The target is the acyl-coenzyme A thioesterase PaaI from an unclassified Lentisphaerota bacterium, possibly just one domain of it.

Target sequence: MPVDYEAKKAFLNENDTFAKANGIRLEVLREGYAEAVLEANENSLNGLRTIQGGAIFTVADFAFAGGANSWGEKCIAMSAGIAFVRPGTGKVLRAVAKAVNKGRRSCLFDVEVFDEQTKLVAKVSFTGFFYEK

Starting nanobody, numbered straight along the chain: DVQLQASGGGSVQAGGSLRLSCVASQNISKYNALGWYRQVPGSQRERVALILGLSIIYAGSVEGRFTISRDNAKNSIYLQMNNLKPEDSAVYYCRAAKYDDYWGQGTQVTVSS

Co-folded model of the target and the binder:
């Protein structure tokens, strides 16, 4: 059966309560591809009034989760490496996750996080593990 | 480095339409951000429409009236502007970006009452 990406997106957005509580949602989901948005609020900021590094990681992680679950198999992050390139300023960050490789039991994703000026804020590499059945 | 050539500006009465074109010297599929911006003298350049990844983002003032599109085969970015208003008058610049910004030379749009 083909994956219903709109239904999967809606399911993830409703059921990841941590992402939801932090103003993070998926906007695009396709095979091996996702985009997530963080709408920052006071709870998203660090002591320098820029978007907290954990919030940046979380929007990247949610985009990864969307993309990694786009094949109809349950997937969790196994490892992630993040490089913070630029402070997260403004109110909105967008994470773009793209599959680099999809194997039988694992996947590799590159995720890039952009600010409202489309400047790169962070770059994250994820590996995922397909654990169901 | 990509070079961008903007065209399609001109004078039009309020309520009219214009279509802006931007032709790139290189394959536009390598850029993660493609957009149109506008500037009136004495003001900062403002974002009008942006393609980022698969998402399209419009300024609130143009939503529903303007449509950005791309044609990868022609290395071109377009802005269809409908129901134009005098406040849309500006120089319009196209942009292509990944890590660096590349800008077109601008095309003047003038909307008269």
């Amino acid at each position: 059966m083909p994956v219903d990406y709109e239904a999967k997106k809606a399911f993830l957005n409703e059921n990841d309560t941590f992402a939801k509580a932090n103003g993070i949602r998926l906007e695009v989901l396709r095979e091996g591809y996702a985009e997530a948005v963080l709408e920052a609020n006071e709870n998203s900021l660090n002591g320098l009034r820029t978007i907290q590094g954990g919030a940046i990681f979380t929007v990247a992680d949610f985009a990864f989760a969307g993309g990694a679950n786009s094949w109809g198999e349950k997937c969790i992050a196994m490892s992630a490496g993040i490089a913070f390139v630029r402070p997260g300023t403004g109110k909105v960050l967008r994470a773009v996750a793209k599959a680099v490789n999809k194997g039988r039991r694992s996947c590799l994703f590159d995720v890039e996080v952009f600010d409202e000026q489309t400047k790169l804020v962070a770059k994250v590499s994820f590996t995922g593990f397909f654990y169901e059945k | 480095d990509v070079q961008l050539q903007a065209s399609g500006g001109g004078s039009v009465q309020a309520g009219g339409s214009l279509r802006l074109s931007c032709v790139a010297s290189q394959n536009i599929s390598k850029y993660n951000a493609l957009g149109w911006y506008r500037q009136v003298p004495g003001s900062q350049r403002e974002r009008v429409a942006l393609i980022l990844g698969l998402s399209i983002i419009y300024a609130g003032s143009v939503e529903g009236r303007f449509t950005i599109s791309r044609d990868n085969a022609k290395n071109s970015i377009y802005l269809q502007m409908n129901n134009l208003k005098p406040e849309d008058s500006a120089v319009y610049y196209c942009r292509a970006a990944k890590y660096d910004d590349y800008w077109g030379q601008g095309t003047q749009v003038t909307v008269s009452s």

The structures here are computed rather than measured, so read every effect on binding as a prediction.

The first mutant has asparagine in place of the binder's Tyr99, in CDR3, and its predicted binding worsens. A large aromatic ring becomes a small polar amide, which offers less surface to bury. Neither this mutant nor the starting design settles into a reliable pose, though, so there are no contacts to explain the drop. The starting design remains the running best.

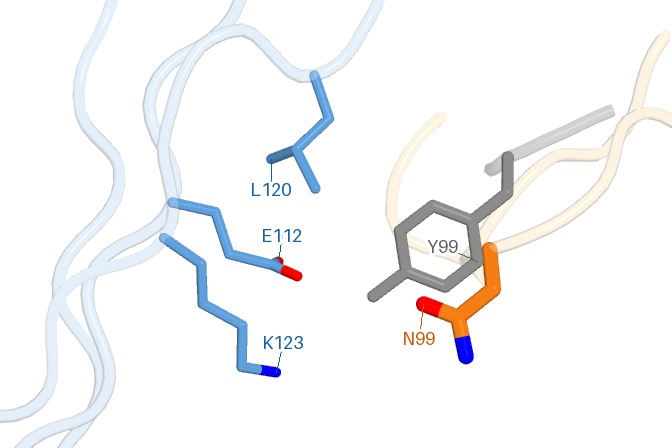
Asparagine in place of binder Tyr99 near target Glu112, Leu120 and Lys123, with the old side chain gray, the new one orange and the target's residues blue. These views use one predicted model apiece and draw its polar contacts as dashes; the text goes by what most predictions agree on, which may be fewer bonds.

Tyrosine in place of Leu50, in the binder's CDR2, raises predicted binding. With leucine there is no dependable pose, whereas the new tyrosine rests against Thr118 in a loop of the target. A plausible reading is that the longer, flatter side chain gives that threonine a surface to lie on and helps locate the nanobody. This mutant becomes the running best.

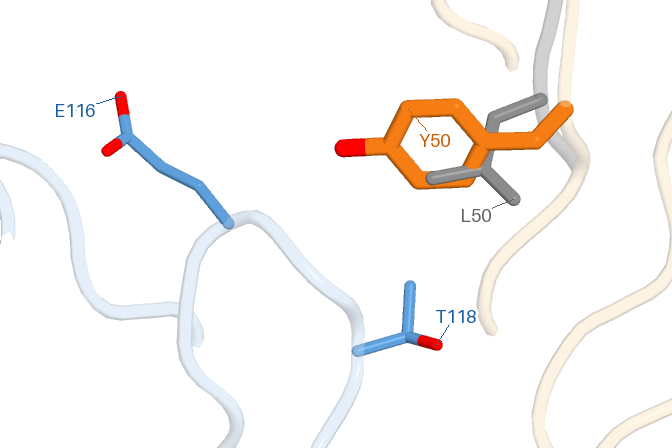
Tyrosine in place of binder Leu50, with target Glu116 and Thr118.

Alanine in place of Asn32, in CDR1, is probably a wash for binding. Both side chains pack against Phe114 on one of the target's strands. In this pose a methyl group seems enough for that contact, with the amide adding little. The running best keeps Asn32.

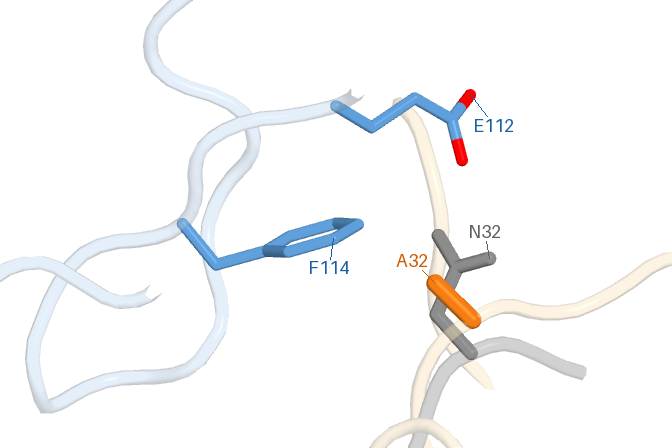
Alanine in place of binder Asn32, with target Glu112 and Phe114.

The next mutant combines threonine in place of Ser55, in CDR2, with asparagine in place of Asp100, in CDR3, and the pair is predicted to stabilize the complex. Threonine keeps serine's hydrogen bonds to target Glu35 and Arg94 and also packs against Arg94, as you might expect from adding a methyl while keeping the hydroxyl. Position 100 loses a negative charge but has no lasting contact with the target in either form.

Elsewhere, binder Asn32 now packs on target Val96 and hydrogen-bonds to target Lys98 and Glu112, while binder Ala33 comes off Thr118 and binder Leu54 comes off Val28. Thr55 has the more visible role, but neither mutation is tested alone, so the credit belongs to the pair. Both go into the running best.

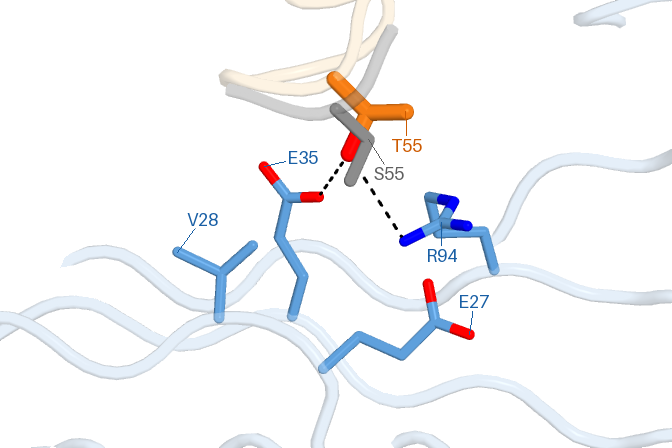
Threonine in place of binder Ser55, with target Glu27, Val28, Glu35 and Arg94.

With phenylalanine in place of Tyr31, in CDR1, modeled binding worsens sharply. Only a hydroxyl is removed, and neither ring touches the target consistently, so direct contacts don't explain it. The surrounding interface does shift. Binder Asn32 leaves target Val96, Ala33 leaves Phe114, and the backbone of Tyr99 loses its hydrogen bond to Arg86, while the earlier contacts of Ala33 with Thr118 and Leu54 with Val28 return. Perhaps the hydroxyl helps hold the binder's loops in shape. Tyr31 stays.

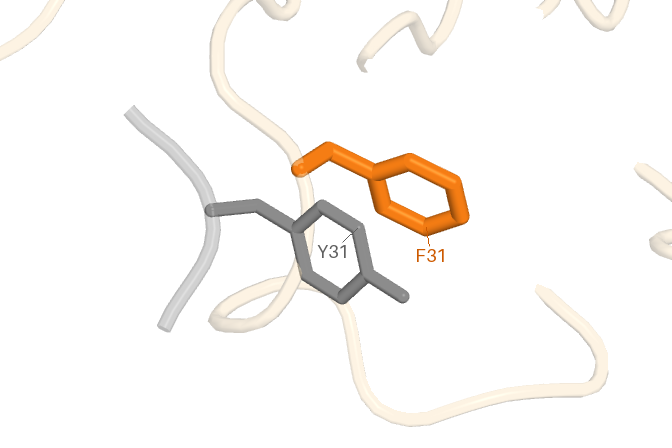
Phenylalanine in place of binder Tyr31, with no target residue near enough to draw.

Glycine in place of the binder's Lys98, in CDR3, raises predicted binding. The lysine forms a salt bridge with target Glu112, and glycine gives that up, only grazing Arg86 and Leu120. Meanwhile binder Leu52 gains packing on target Val96, and Tyr99 loses its packing on Leu120. Exposed salt bridges often earn little once the cost of shedding water and immobilizing a long side chain is paid, and glycine may also let the loop settle more comfortably. Gly98 is carried forward.

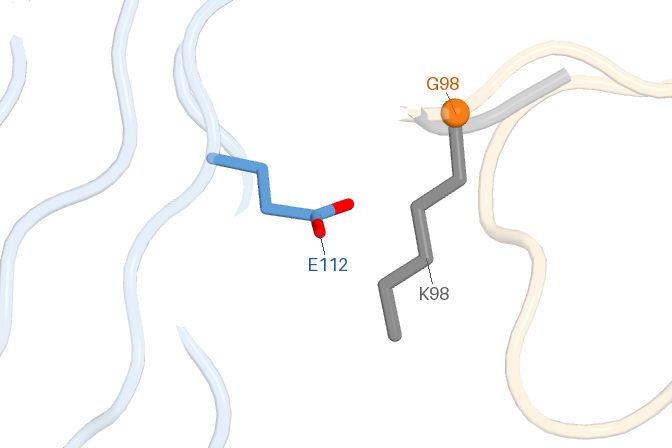
Glycine in place of binder Lys98, with target Glu112.

Tyrosine in place of the binder's Ala33, in CDR1, is a probable impairment, and a large one. Like alanine, it packs on target Phe114, and it adds packing and a hydrogen bond with Thr118. Binder Arg47 also gains a hydrogen bond to Thr118, but binder Arg95 loses its bond to the backbone of Gln117. I would infer that the ring is too bulky here and disturbs the fit against the target loop, which the added contacts fail to make up for. The running best keeps alanine.

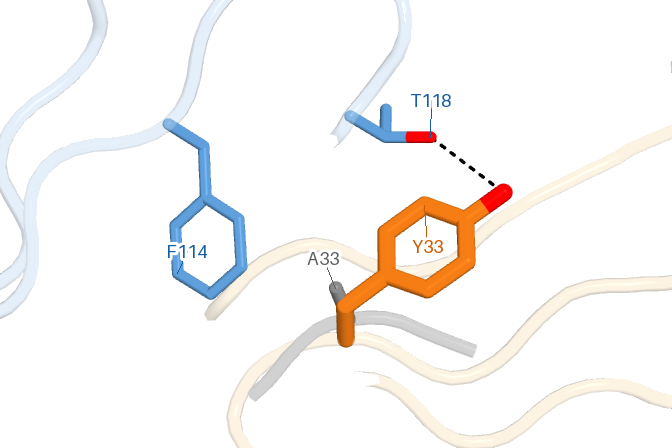
Tyrosine in place of binder Ala33, with target Phe114 and Thr118.

Proline in place of Leu54, in CDR2, is predicted to destabilize the complex severely. The leucine packs on target Tyr33, and its backbone hydrogen-bonds to target Tyr33 and Glu35. With proline, the model no longer finds a convincing pose. Proline has no backbone NH to donate and restricts how the chain can bend, so it probably breaks this main-chain attachment to the target strand. Leu54 stays.

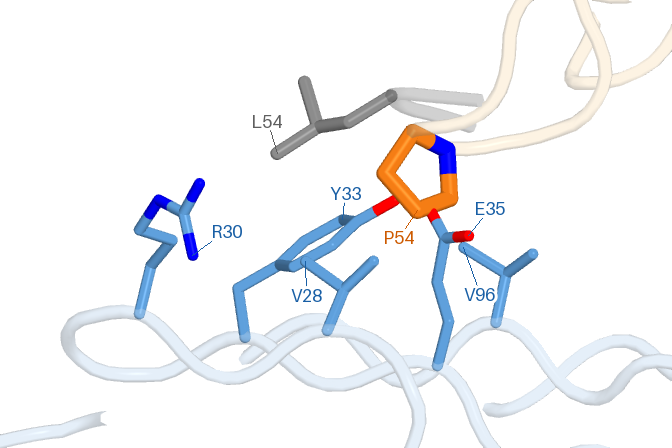
Proline in place of binder Leu54, overlaid on the earlier design's pose, with target Val28, Arg30, Tyr33, Glu35 and Val96.

For arginine in place of the binder's Lys30, in CDR1, predicted binding holds. Neither side chain makes sustained contact with the target and the positive charge is preserved, so there is little reason to expect a difference. The running best is unchanged.

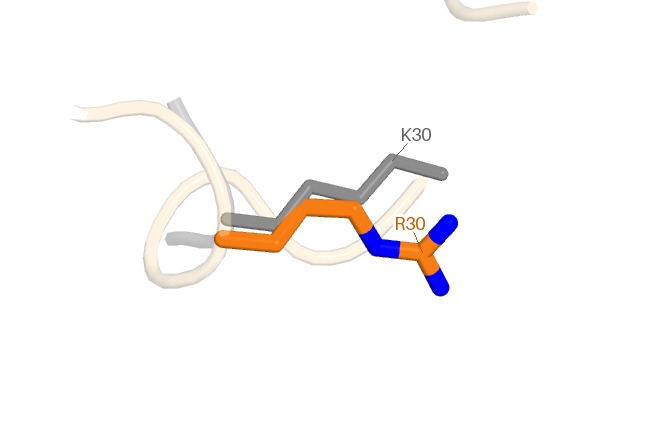
Arginine in place of binder Lys30, with no target residue within drawing range.

The next mutant puts aspartate in place of each of Arg95, Tyr99 and Asn100 in CDR3, and this lowers predicted binding a great deal. Arg95 hydrogen-bonds to Thr118 and to the backbone of target Gln117 and Thr118, despite sitting near the like-charged Lys119, whereas Asp95 makes no stable contact. Tyr99 packs on target Val85 and bonds to Arg86 through its backbone, whereas Asp99 merely brushes Lys119. Position 100 goes from grazing Arg86 to a salt bridge with Lys119, and binder Leu52 loses Val96.

Making the loop acidic to match a nearby lysine apparently cannot replace the lost hydrogen bonds and packing, although the blame can't be divided among the three mutations. None is kept.

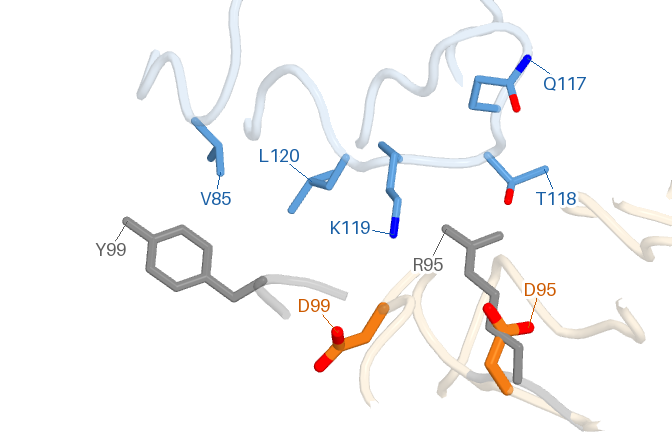
Aspartate in place of binder Arg95 and Tyr99, with target Val85, Gln117, Thr118, Lys119 and Leu120.

Phenylalanine in place of both Tyr50 and Leu54 in CDR2, together with asparagine in place of Asp101 in CDR3, is a probable impairment of large size. Phe50 still packs on target Thr118. Phe54 packs on target Val28 as well as Tyr33 and keeps the backbone bond to Glu35, but loses the one to Tyr33. Asn101 gives up aspartate's salt bridge with Lys119 and only skims Arg86.

In addition, binder Leu52 comes off Val96, and Arg95 loses its bond to the Gln117 backbone and moves away from Lys119. The missing salt bridge and a shifted CDR2 are both reasonable suspects, but no mutant separates them. The running best stands.

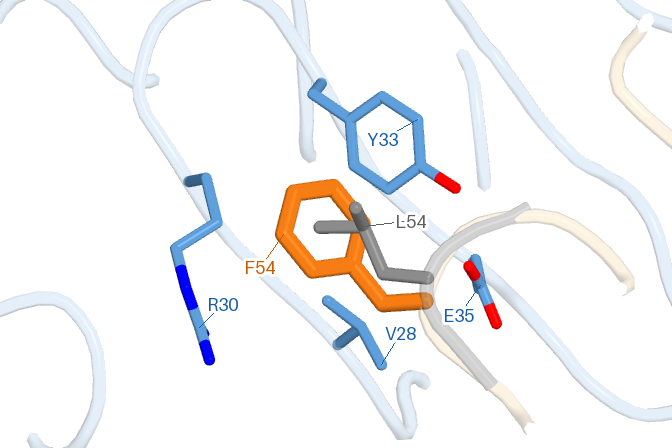
Phenylalanine in place of binder Leu54, with target Val28, Arg30, Tyr33 and Glu35.

Arginine in place of Lys30, this time with serine in place of Ala97 in CDR3, leaves the modeled complex about as stable as before. Binder position 30 still has no regular contact with the target. Ala97 lightly touches target Phe114 and Thr118, while serine hydrogen-bonds to the Thr118 backbone. That bond may only repay the cost of taking the hydroxyl out of water. The pair is not adopted.

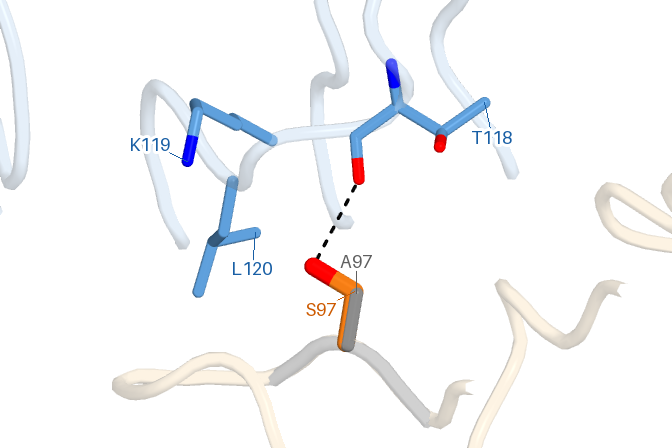
Serine in place of binder Ala97, with target Thr118, Lys119 and Leu120.

Take arginine in place of Lys30 and serine in place of Ala97 again, add glutamate in place of Ile57 in CDR2, and predicted binding improves. Ser97 makes the same bond to the Thr118 backbone, and neither position 30 nor position 57 contacts the target steadily, before or after. Since Glu57 is the only difference from the previous mutant, it appears to supply the gain, at least alongside the other two. The contacts don't show why, though replacing a possibly exposed hydrophobic side chain or changing the overall charge could matter. All three mutations enter the running best.

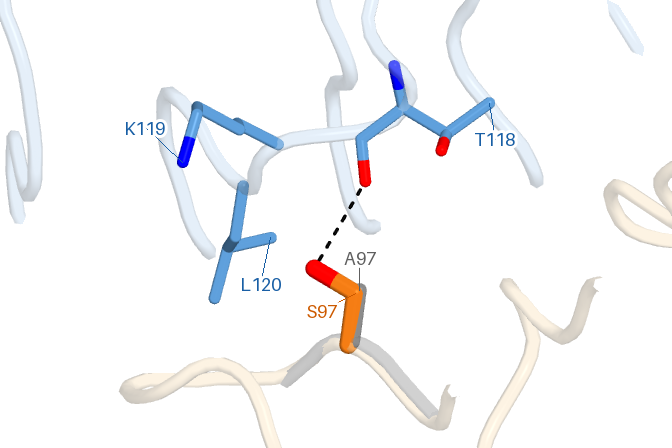
Serine in place of binder Ala97 in the triple mutant, with target Thr118, Lys119 and Leu120.

Threonine in place of Arg95, in CDR3, lowers predicted binding. Arginine hydrogen-bonds to target Thr118 and the Gln117 backbone, while the much shorter threonine holds no contact. Binder Ser97 also loses its bond to the Thr118 backbone and Leu52 loses Val96, although Asp101 gains packing on Lys119. Together with the earlier aspartate at this position, this suggests that arginine's reach and hydrogen bonding outweigh any repulsion from Lys119. Arg95 stays.

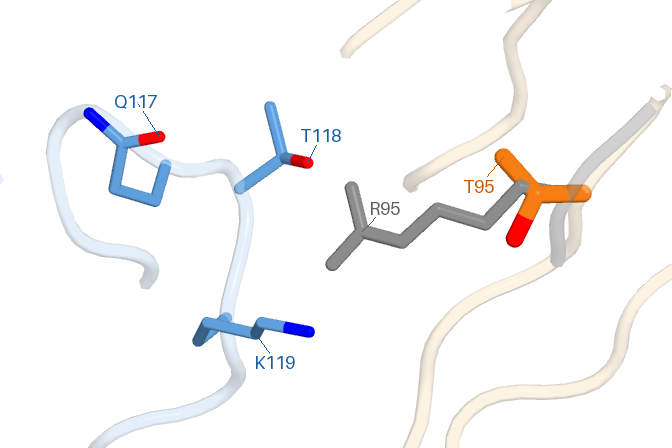
Threonine in place of binder Arg95, with target Gln117, Thr118 and Lys119.

Glutamine in place of Asn32 in CDR1, plus serine in place of Gly98 in CDR3, is a probable impairment. Glutamine keeps the packing on target Val96 and Phe114 but loses asparagine's hydrogen bonds to target Lys98 and Glu112, perhaps because the extra methylene misplaces the amide. Alanine was tolerated here earlier, but that was before those bonds had formed. Ser98 grazes Arg86 and Leu120 just as glycine does, yet it could also constrain the loop, so the loss can't be pinned on position 32 alone. Neither mutation is kept.

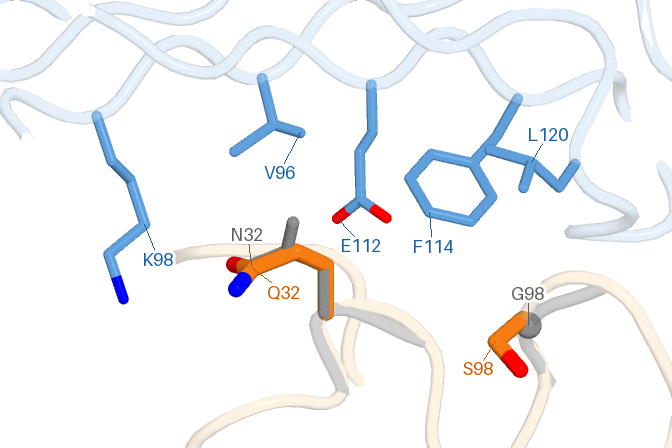
Glutamine in place of binder Asn32 and serine in place of binder Gly98, with target Val96, Lys98, Glu112, Phe114 and Leu120.

The best design overall is the mutant that introduced Glu57. It differs from the start by Arg30, Tyr50, Thr55, Glu57, Ser97, Gly98 and Asn100, has a confidently modeled interface, and is predicted to bind far better.

Final sequence: DVQLQASGGGSVQAGGSLRLSCVASQNISRYNALGWYRQVPGSQRERVAYILGLTIEYAGSVEGRFTISRDNAKNSIYLQMNNLKPEDSAVYYCRASGYNDYWGQGTQVTVSS

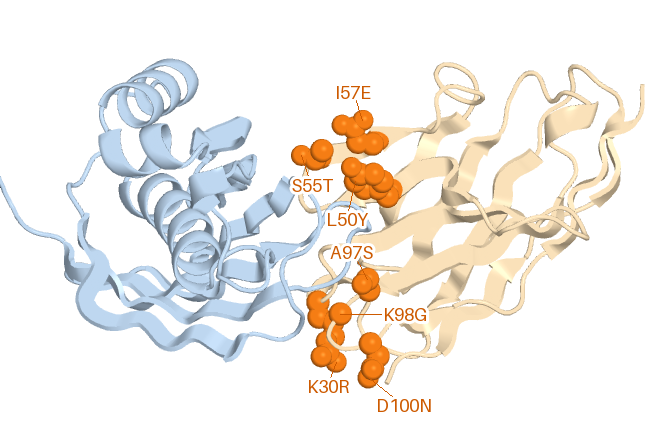
The whole final complex, with the target pale blue, the binder pale orange and the side chains that differ from the start as orange spheres.

On the target's strands, the predictions favor covering Val96 and Phe114 with modestly sized side chains: binder Leu52 on both, Ala33 on Phe114, and Asn32 on both while hydrogen-bonding to target Lys98 and Glu112. Beside that patch, they favor a residue such as Leu54 whose backbone can bond to target Tyr33 and Glu35, and a small hydroxyl side chain such as Thr55 for Glu35 and Arg94.

On the target loop from Glu116 to Lys119, the favored arrangement has binder Tyr50 against Thr118, the long Arg95 bonding to Gln117 and Thr118, and the acidic Asp101 paired with Lys119. Framework Arg47 and CDR3 Ser97 add bonds to that loop's backbone. Aromatic Tyr99 lies on target Val85 and Lys123, with its own backbone bonded to Arg86. The models also prefer glycine at binder position 98, and Tyr31 and Glu57 despite their lack of steady target contact.

They disfavor a bulky ring at binder position 33, proline at 54, a short side chain at 95, a small polar one at 99, and trading CDR3's hydrogen bonds and packing for negative charge.